# Substitutions in a nanobody against bacterial cytidine deaminase, one design at a time

The surface this binder covers is a patch of strands edged by loops and the start of a helix. Its middle is greasy and partly aromatic, and its rim carries several positive charges and a small acidic spot. The target is cytidine deaminase from bacteria, an enzyme that converts cytidine to uridine. The binder is a nanobody, a single antibody domain that reaches its target mainly through three loops, CDR1, CDR2 and CDR3.

Both the structures and the binding outcomes below were computed; nothing here was measured in a lab.

Target sequence: MKNAAMAAQKNSYSPYSRHPVGAAVLDERGDVFGGCNVETAHYKGICAEGSAISAMVTAGGRKIKAVFITAPDENLCGPCGDCRQRIFEFSDEDTLIYAATRSGAIKKIFRPEDLLPHPFGPDNISVKEE

Starting binder sequence: QVQLVESGGGLVQAGDSLRLSCAASGRTDSIALLGWFRQAPGKERERVASIYARADYTDYADSVKGRFTISRDNAKRTLYLQMNTLKPEDTAVYYCAAQDEDVEEYWGQGTQVTVSS

Co-folded model of the target and the binder:
Amino acid sequence: MKNAAMAAQKNSYSPYSRHPVGAAVLDERGDVFGGCNVETAHYKGICAEGSAISAMVTAGGRKIKAVFITAPDENLCGPCGDCRQRIFEFSDEDTLIYAATRSGAIKKIFRPEDLLPHPFGPDNISVKEE
Amino acid sequence: QVQLVESGGGLVQAGDSLRLSCAASGRTDSIALLGWFRQAPGKERERVASIYARADYTDYADSVKGRFTISRDNAKRTLYLQMNTLKPEDTAVYYCAAQDEDVEEYWGQGTQVTVSS
């Protein structure tokens, strides 16, 4: 998974932030999908995690077993707010998110519940009808 | 606190097979990554194989792919490395390693594997 995230990171389109990010997702079938951030001039485009998840879903994957994220530098980089919700949507209680530096050194590991204090996803919809 | 103890190393001939074992004890329920590393004399320690523990996804160094198999038995809390078609280049001290969800690293003492030509 580390090599897939780092390979995708090399293709990042981040001319505005100059913060290339890579991601890899492992799906329920054992397939690995890479993704990088793709920016636009006016708005933040799509994050690396979003790109990887989109590739997974396009190929027919429906569950994330693991996520690996590579930061722009040696500082910790966790998933952004939108990407946290995207990861949570396809995750279960066994999913781990490995946050690594640009060199691939793992600095933090998240559980899906660590990403969202008050998650709003498929499991929560039926509970909140009131 | 995780403790790792390797066993199964030894002297073998090229072409032989060998199985390494790593017994884990202590707080193993929070382990996120497991692996085997090796260090040959005068070389840096290198990753041989790893398991993303909860995902049960395995990854290998190119030099051992197709010859080595990492596996585990969760009931026995044991990690294995099956090494087939051994070469003199595989001679090294082999280390079992784990990383928990708090990113704490744990290492075994190492076991010597020597492959004679």

Residues are numbered sequentially along each chain as shown, not by an antibody scheme.

In the starting model, the binder's CDR2 did much of the work. Tyr52 lay against the target's Met1, Phe68 and Tyr98, Tyr57 covered Met1, Leu26 and Val32, and Arg54 paired with Asp94. From CDR1, Ala32 made a backbone hydrogen bond to Tyr98. From CDR3, Glu101 formed a salt bridge with Arg111, and Val103 sat on Lys107, Lys108 and Ile109. Each design below is compared with the working design, meaning the best one so far.

## 1. Arg54Gln

This substitution was in CDR2. The binder's Arg54 formed a salt bridge with the target's Asp94, hydrogen-bonded to the backbone of Glu93 and lay against Leu96, with the like-charged Arg111 nearby.

The binder carrying Arg54Gln was predicted to underperform the working design in binding the target, by a large margin. The model gave no reliable placement for Gln54, so its new contacts can't be read. The likely reason is charge: glutamine is polar but neutral, and cannot form a salt bridge with Asp94. The starting binder remained the working design.

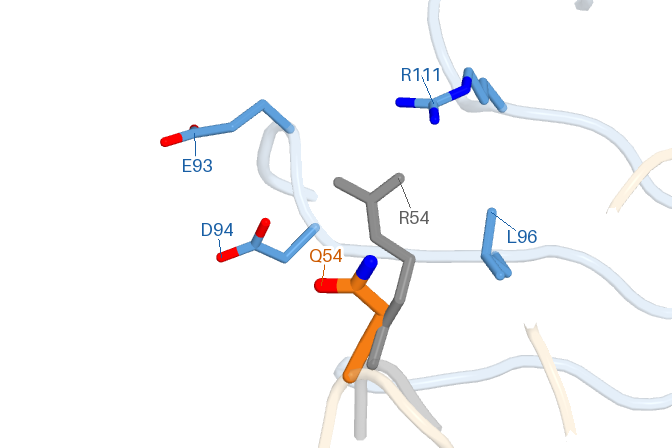
Arg54Gln near the target's Glu93, Asp94, Leu96 and Arg111, with the old side chain in gray, the new one in orange and the target's residues in blue. Throughout, dashed lines are the polar contacts of just the one model drawn; the text counts only contacts that most of the models share.

## 2. Ala53Thr with Val103Ala

Two substitutions came together here. Ala53, in CDR2, made only slight contact with the target's Tyr98. Val103, in CDR3, was in fuller contact with Lys107, Lys108 and Ile109.

The double variant's predicted grip on the target was tighter than before. Thr53 still only grazed Tyr98, and Ala103 touched Ile106, Lys107, Lys108 and Ile109 lightly. Elsewhere, the binder's Gln99 gained a hydrogen bond to the backbone of Ile106. The smaller alanine may have let CDR3 settle closer, but the pair was never split, so neither change can take the credit. Both were carried forward.

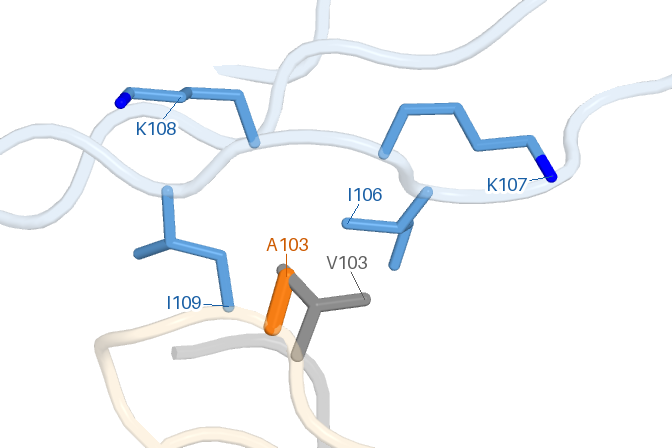
Val103Ala beside the target's Ile106, Lys107, Lys108 and Ile109.

## 3. Tyr52Leu

Tyr52 sat in CDR2, with its ring against the target's Met1, Phe68 and Tyr98. Leucine is also greasy, but it is smaller and has no ring.

The consequence of Tyr52Leu for complex formation was a large predicted loss. Leu52 had no dependable position in the model. Leucine probably could not replace what tyrosine offered this aromatic patch, since it lacks both the flat ring and the hydroxyl. Tyr52 stayed.

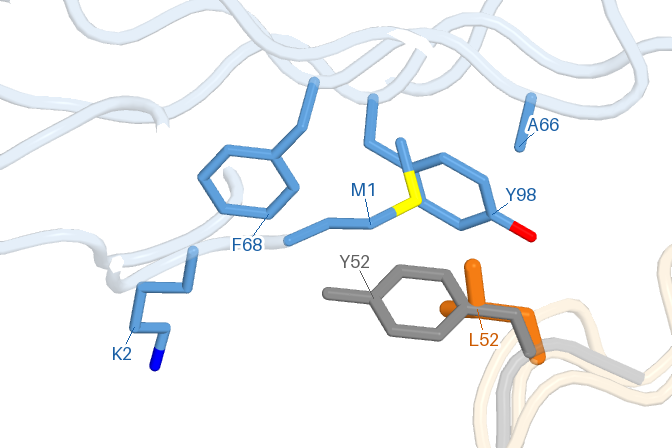
Tyr52Leu near the target's Met1, Lys2, Ala66, Phe68 and Tyr98.

## 4. Ser30Arg

Ser30, in CDR1, had no steady contact with the target. The substitution put a long, positively charged side chain there.

The Ser30Arg variant was predicted to engage the target more strongly than the working design did. The one contact listed for Arg30 was its closeness to the target's Arg111, and two positive charges should repel. The contacts therefore don't explain the gain. Ser30Arg was carried forward alongside Ala53Thr and Val103Ala.

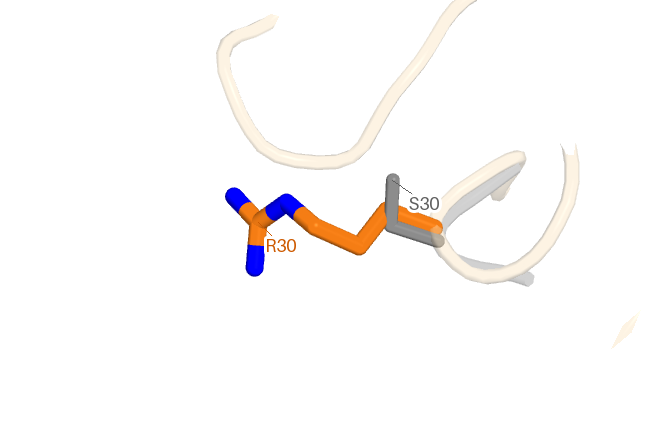
Ser30Arg in CDR1, with no target residue close enough to be drawn.

## 5. Leu33Arg with Arg54Phe

Leu33, in CDR1, lightly touched the target's Tyr98 and Ile106. Arg54 still held its salt bridge with Asp94 and its contact with Leu96. This design put a charge at the first position and removed one from the second.

The binder carrying both was predicted to underperform the working design by a wide margin. Neither new side chain could be placed with confidence. Losing the charge opposite Asp94 probably hurt, as it may have with Arg54Gln, but the share due to Leu33Arg can't be separated. Both were dropped.

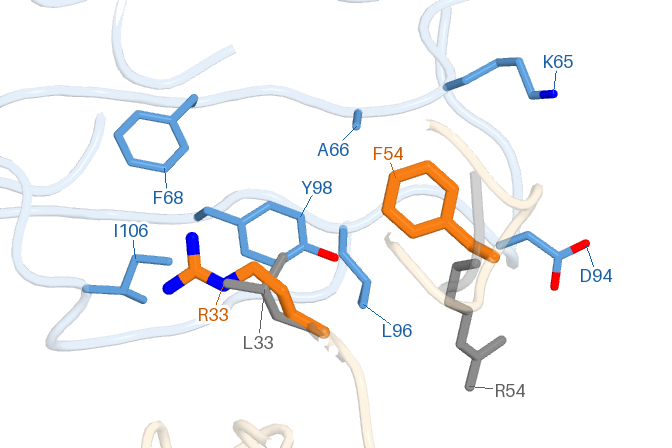
Leu33Arg and Arg54Phe near the target's Lys65, Ala66, Phe68, Asp94, Leu96, Tyr98 and Ile106.

## 6. Ala32Val with Ala55Arg

Ala32, in CDR1, made its backbone hydrogen bond to the target's Tyr98 and also lay against that residue. Ala55, in CDR2, rested on Lys65. Both replacements are larger, and Arg55 is positively charged.

The double variant's predicted grip was far looser than before. The model was unsure where either residue went. An arginine facing Lys65 would bring like charges together, which may have contributed, though the pair doesn't show which change did the harm. Both alanines stayed.

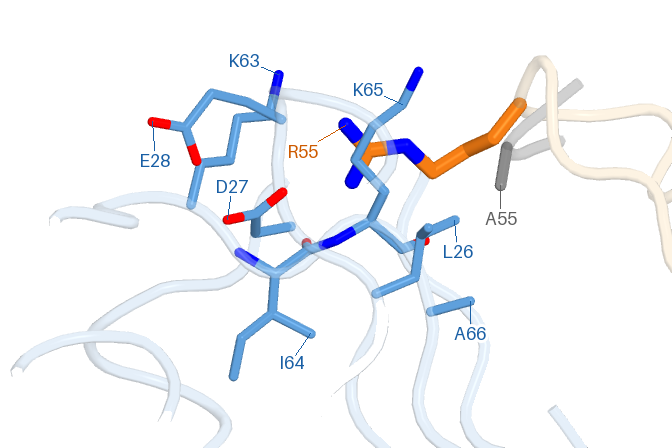
Ala55Arg near the target's Leu26, Asp27, Glu28, Lys63, Ile64, Lys65 and Ala66.

## 7. Ala32Pro with Tyr52Phe

Ala32 was changed again, this time to proline, together with Tyr52, which covered the target's Met1, Phe68 and Tyr98. Phenylalanine keeps the ring of tyrosine but not its hydroxyl.

For complex formation, the predicted consequence was a large loss. Neither residue had a trustworthy pose. Proline restricts the backbone, and residue 32 bonded to Tyr98 through its backbone, so that is one plausible cause. The pairing leaves the effect of Tyr52Phe open. The working design was unchanged.

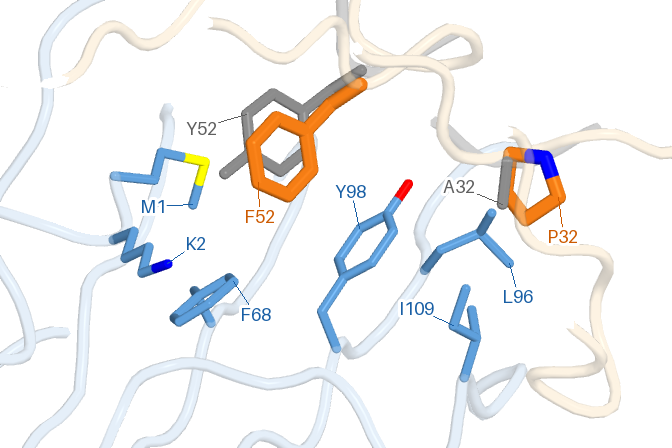
Ala32Pro and Tyr52Phe near the target's Met1, Lys2, Phe68, Leu96, Tyr98 and Ile109.

## 8. Gln99Ile

Gln99, in CDR3, hydrogen-bonded through its side chain to the backbone of the target's Ile106 and lay against the same residue. Isoleucine is greasy and cannot make that bond.

The Gln99Ile variant was predicted to engage the target less strongly than the working design did, a plain loss rather than a large one. Ile99 still rested on Ile106, but the hydrogen bond was gone. Ala103 also lost its contact with Lys107, and the binder's Arg47 came near the like-charged Lys2. The missing hydrogen bond is the simplest explanation. Gln99 was kept.

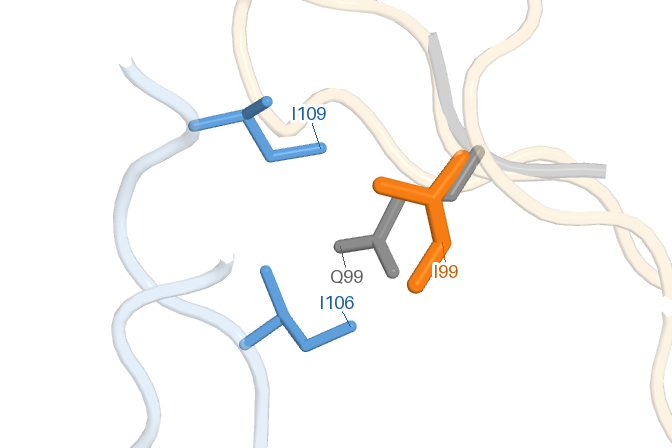
Gln99Ile beside the target's Ile106 and Ile109.

## 9. Gln99Trp

The same CDR3 position was then given tryptophan, which is much bulkier than the glutamine that bonded to Ile106.

The binder carrying Gln99Trp was predicted to fall far short of the working design. Trp99 kept contact with Ile106 but not the hydrogen bond, and Arg30 was no longer close to Arg111. The lost bond fits here too, and the bulk of tryptophan may have added to the cost. Gln99 stayed once more.

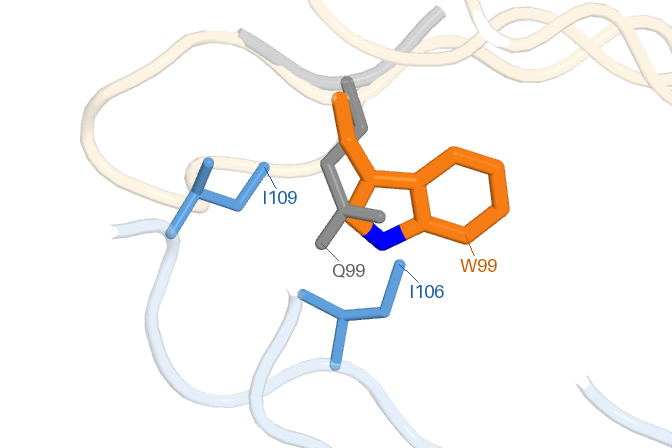
Gln99Trp beside the target's Ile106 and Ile109.

## 10. Leu33Ile with Tyr52Phe

Leu33 grazed the target's Tyr98 and Ile106, and isoleucine is a close relative of similar size. Tyr52Phe came with it, again removing only a hydroxyl.

The pair's predicted grip on the target was much looser than before. Phe52 still covered Phe68 and Tyr98 but no longer touched Met1, while Ile33 brushed only Ile106. Further off, Ala32 lost its packing against Tyr98, and Arg54 lost its salt bridge with Asp94. Small changes in shape and polarity seem to have disturbed neighboring contacts, but the two can't be told apart. Neither was kept.

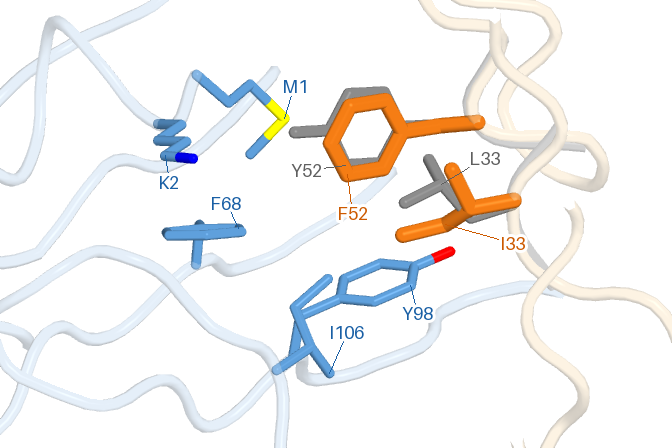
Leu33Ile and Tyr52Phe near the target's Met1, Lys2, Phe68, Tyr98 and Ile106.

## 11. Ala55Ser with Gln99Glu

Ala55 rested on the target's Lys65, and Gln99 held the backbone of Ile106. Serine adds a small hydroxyl at the first position, and glutamate puts a negative charge at the second.

The consequence for complex formation was a large predicted loss. The model placed neither residue with confidence, so the contacts don't say why. A charge beside greasy Ile106 is a possible cause, but Ala55Ser could equally have mattered. Both were set aside.

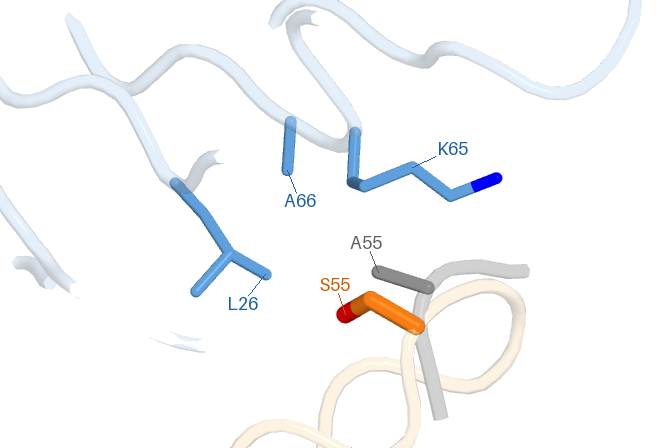
Ala55Ser near the target's Leu26, Lys65 and Ala66.

## 12. Ala32Asn with Gln99Glu

Gln99Glu appeared again, now with Ala32Asn. Ala32 contributed its backbone hydrogen bond and its packing, both to the target's Tyr98. Asparagine is larger and polar.

This variant was predicted to engage the target far less strongly than the working design did. Again, neither new residue had a settled pose. Asparagine's extra size and polarity may suit the spot against Tyr98 poorly, but Gln99Glu was present too, so the cause stays shared. The working design held.

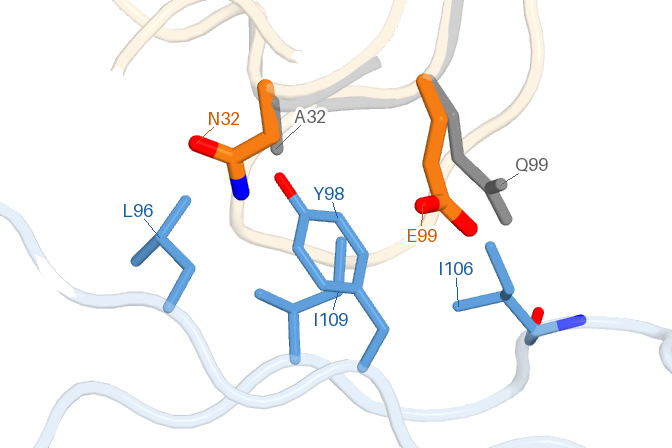
Ala32Asn and Gln99Glu near the target's Leu96, Tyr98, Ile106 and Ile109.

## 13. Arg54Val

Arg54, bridged to the target's Asp94 and lying on Leu96, was replaced on its own by a small greasy residue.

The binder carrying Arg54Val was predicted to underperform the working design by a large margin. Val54 touched Lys65 and Leu96, but the salt bridge was gone. Ala55 also lost its contact with Lys65, and Arg30 was no longer near Arg111. Keeping the greasy contact with Leu96 apparently did not make up for the missing charge. Arg54 was retained.

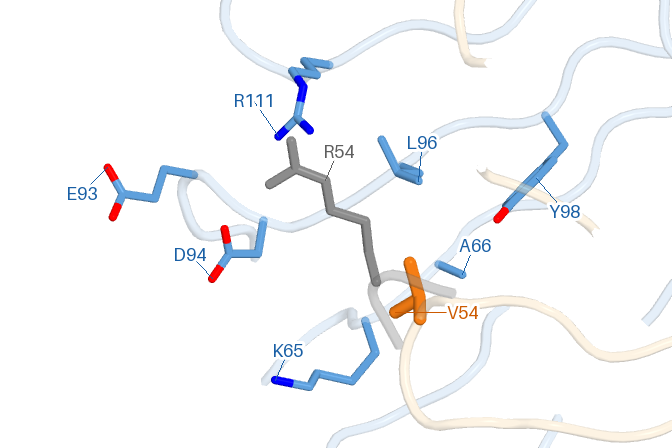
Arg54Val near the target's Lys65, Ala66, Glu93, Asp94, Leu96, Tyr98 and Arg111.

## 14. Arg54Ser

Here the same arginine gave way to serine, which is small and polar and can hydrogen-bond but carries no charge.

The Arg54Ser variant's predicted grip was far looser than before. Ser54 did find a hydrogen bond to the backbone of Lys65 and still touched Leu96, and Ala32 picked up contact with Ile109. Arg30 was no longer near Arg111. These gains evidently did not offset the salt bridge with Asp94, which again looks like the main loss. Arg54 stayed in place.

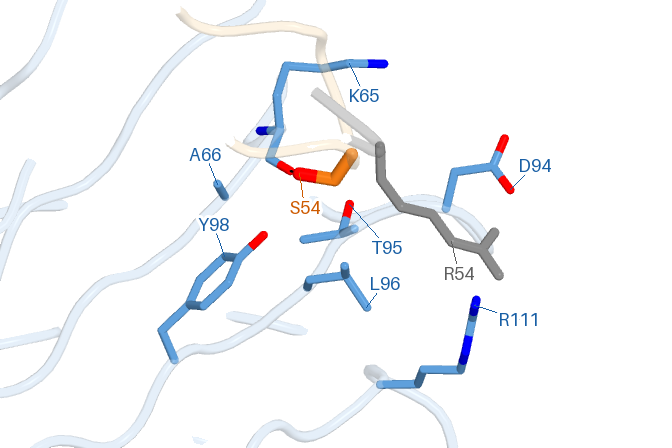
Arg54Ser near the target's Lys65, Ala66, Asp94, Thr95, Leu96, Tyr98 and Arg111.

## 15. Tyr52Thr

Tyr52, against the target's Met1, Phe68 and Tyr98, was changed alone to threonine, which has a hydroxyl but no ring.

The predicted consequence for complex formation was a large loss. Thr52 could not be positioned reliably. Threonine is probably too small to cover this patch, and its hydroxyl did not rescue it. Tyr52 was kept.

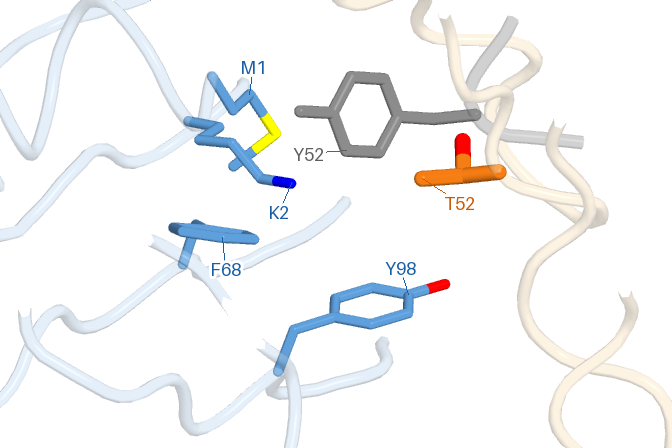
Tyr52Thr near the target's Met1, Lys2, Phe68 and Tyr98.

## 16. Glu101Lys

Glu101, in CDR3, formed a salt bridge with the target's Arg111. Lysine reverses the charge.

The Glu101Lys variant was predicted to engage the target far less strongly than the working design did. No convincing pose emerged for Lys101. The likely reason is direct: a positive side chain facing Arg111 turns attraction into repulsion. Glu101 was kept.

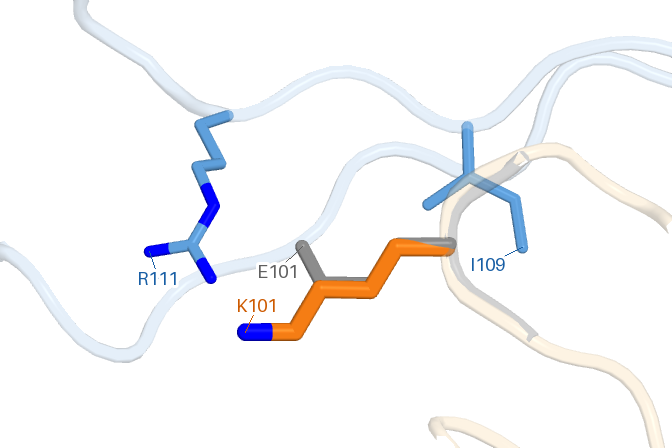
Glu101Lys near the target's Ile109 and Arg111.

## 17. Asp59Asn

Asp59, in CDR2, hydrogen-bonded through its side chain to the backbone of the target's Met1. Asparagine has almost the same shape but no charge.

The binder carrying Asp59Asn was predicted to do far worse than the working design. Asn59 had no clear placement. Because asparagine can also hydrogen-bond, the negative charge itself may matter here, though the contacts don't settle it. Asp59 remained.

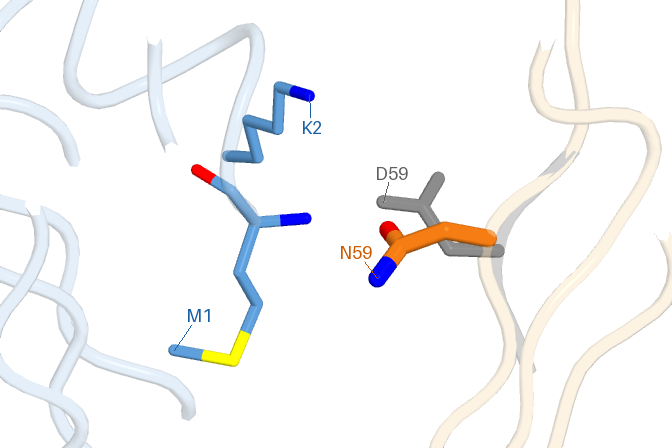
Asp59Asn near the target's Met1 and Lys2.

## 18. Tyr52Lys with Ala103Tyr

Tyr52 covered its aromatic patch, and Ala103, in CDR3, lay against the target's Lys107. One position lost a ring and gained a charge, while the other gained a large ring.

The pair's predicted grip on the target was much looser than before. Neither side chain was placed with confidence. Lysine lacks the ring that faced Phe68 and Tyr98, which fits the other results at position 52, but the bulk of Tyr103 can't be ruled out. Neither was adopted.

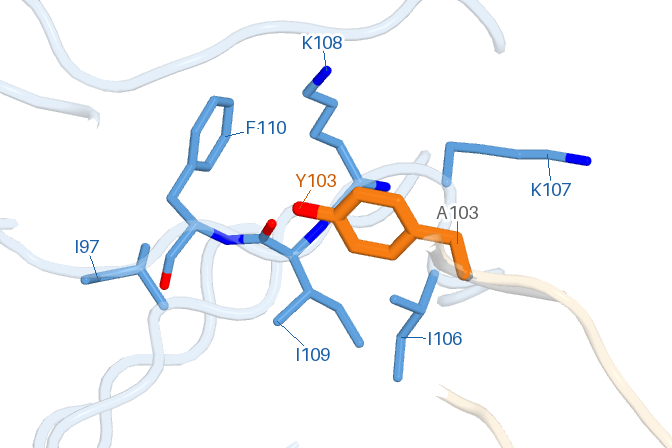
Ala103Tyr near the target's Ile97, Ile106, Lys107, Lys108, Ile109 and Phe110.

## The best design

The best design carried Ser30Arg, Ala53Thr and Val103Ala. It was predicted to bind far better than the starting binder, with moderate confidence in the modelled interface.

Final binder sequence: QVQLVESGGGLVQAGDSLRLSCAASGRTDRIALLGWFRQAPGKERERVASIYTRADYTDYADSVKGRFTISRDNAKRTLYLQMNTLKPEDTAVYYCAAQDEDAEEYWGQGTQVTVSS

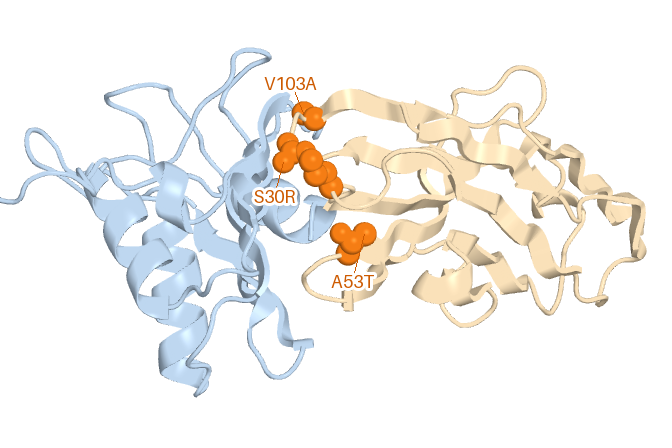
The whole final complex, with the target in pale blue, the binder in pale orange and the side chains that differ from the start as orange spheres.

## What this target wants from a binder

The predictions favor a tyrosine at position 52, over the target's Met1, Phe68 and Tyr98. Leucine and threonine each failed there alone; phenylalanine and lysine failed only in pairs, so their own cost is less certain. Tyr57 covers the neighboring greasy patch but was never varied.

Charge appears to matter at the rim. Position 54 favors arginine, opposite Asp94: glutamine, valine and serine each brought a large predicted loss alone, as phenylalanine did in a pair. Position 101 favors a negative side chain facing Arg111, and position 59 favors aspartate near Met1.

Position 99 favors glutamine, which can lie on Ile106 and bond to its backbone. Isoleucine and tryptophan kept the first contact but not the second, and glutamate did poorly in both pairs that included it.

Small residues are the safer choice at 32, 55 and 103, although every alternative tried at 32 and 55, and the tyrosine at 103, came with a second change. The same doubt covers leucine at 33. Arginine at 30 helped for reasons the contacts don't reveal, and the gain from threonine at 53 with alanine at 103 belongs to the pair.

What to avoid, on these predictions, is removing the charge opposite Asp94, placing a positive charge against Arg111, or trading the ring at position 52 for a smaller side chain.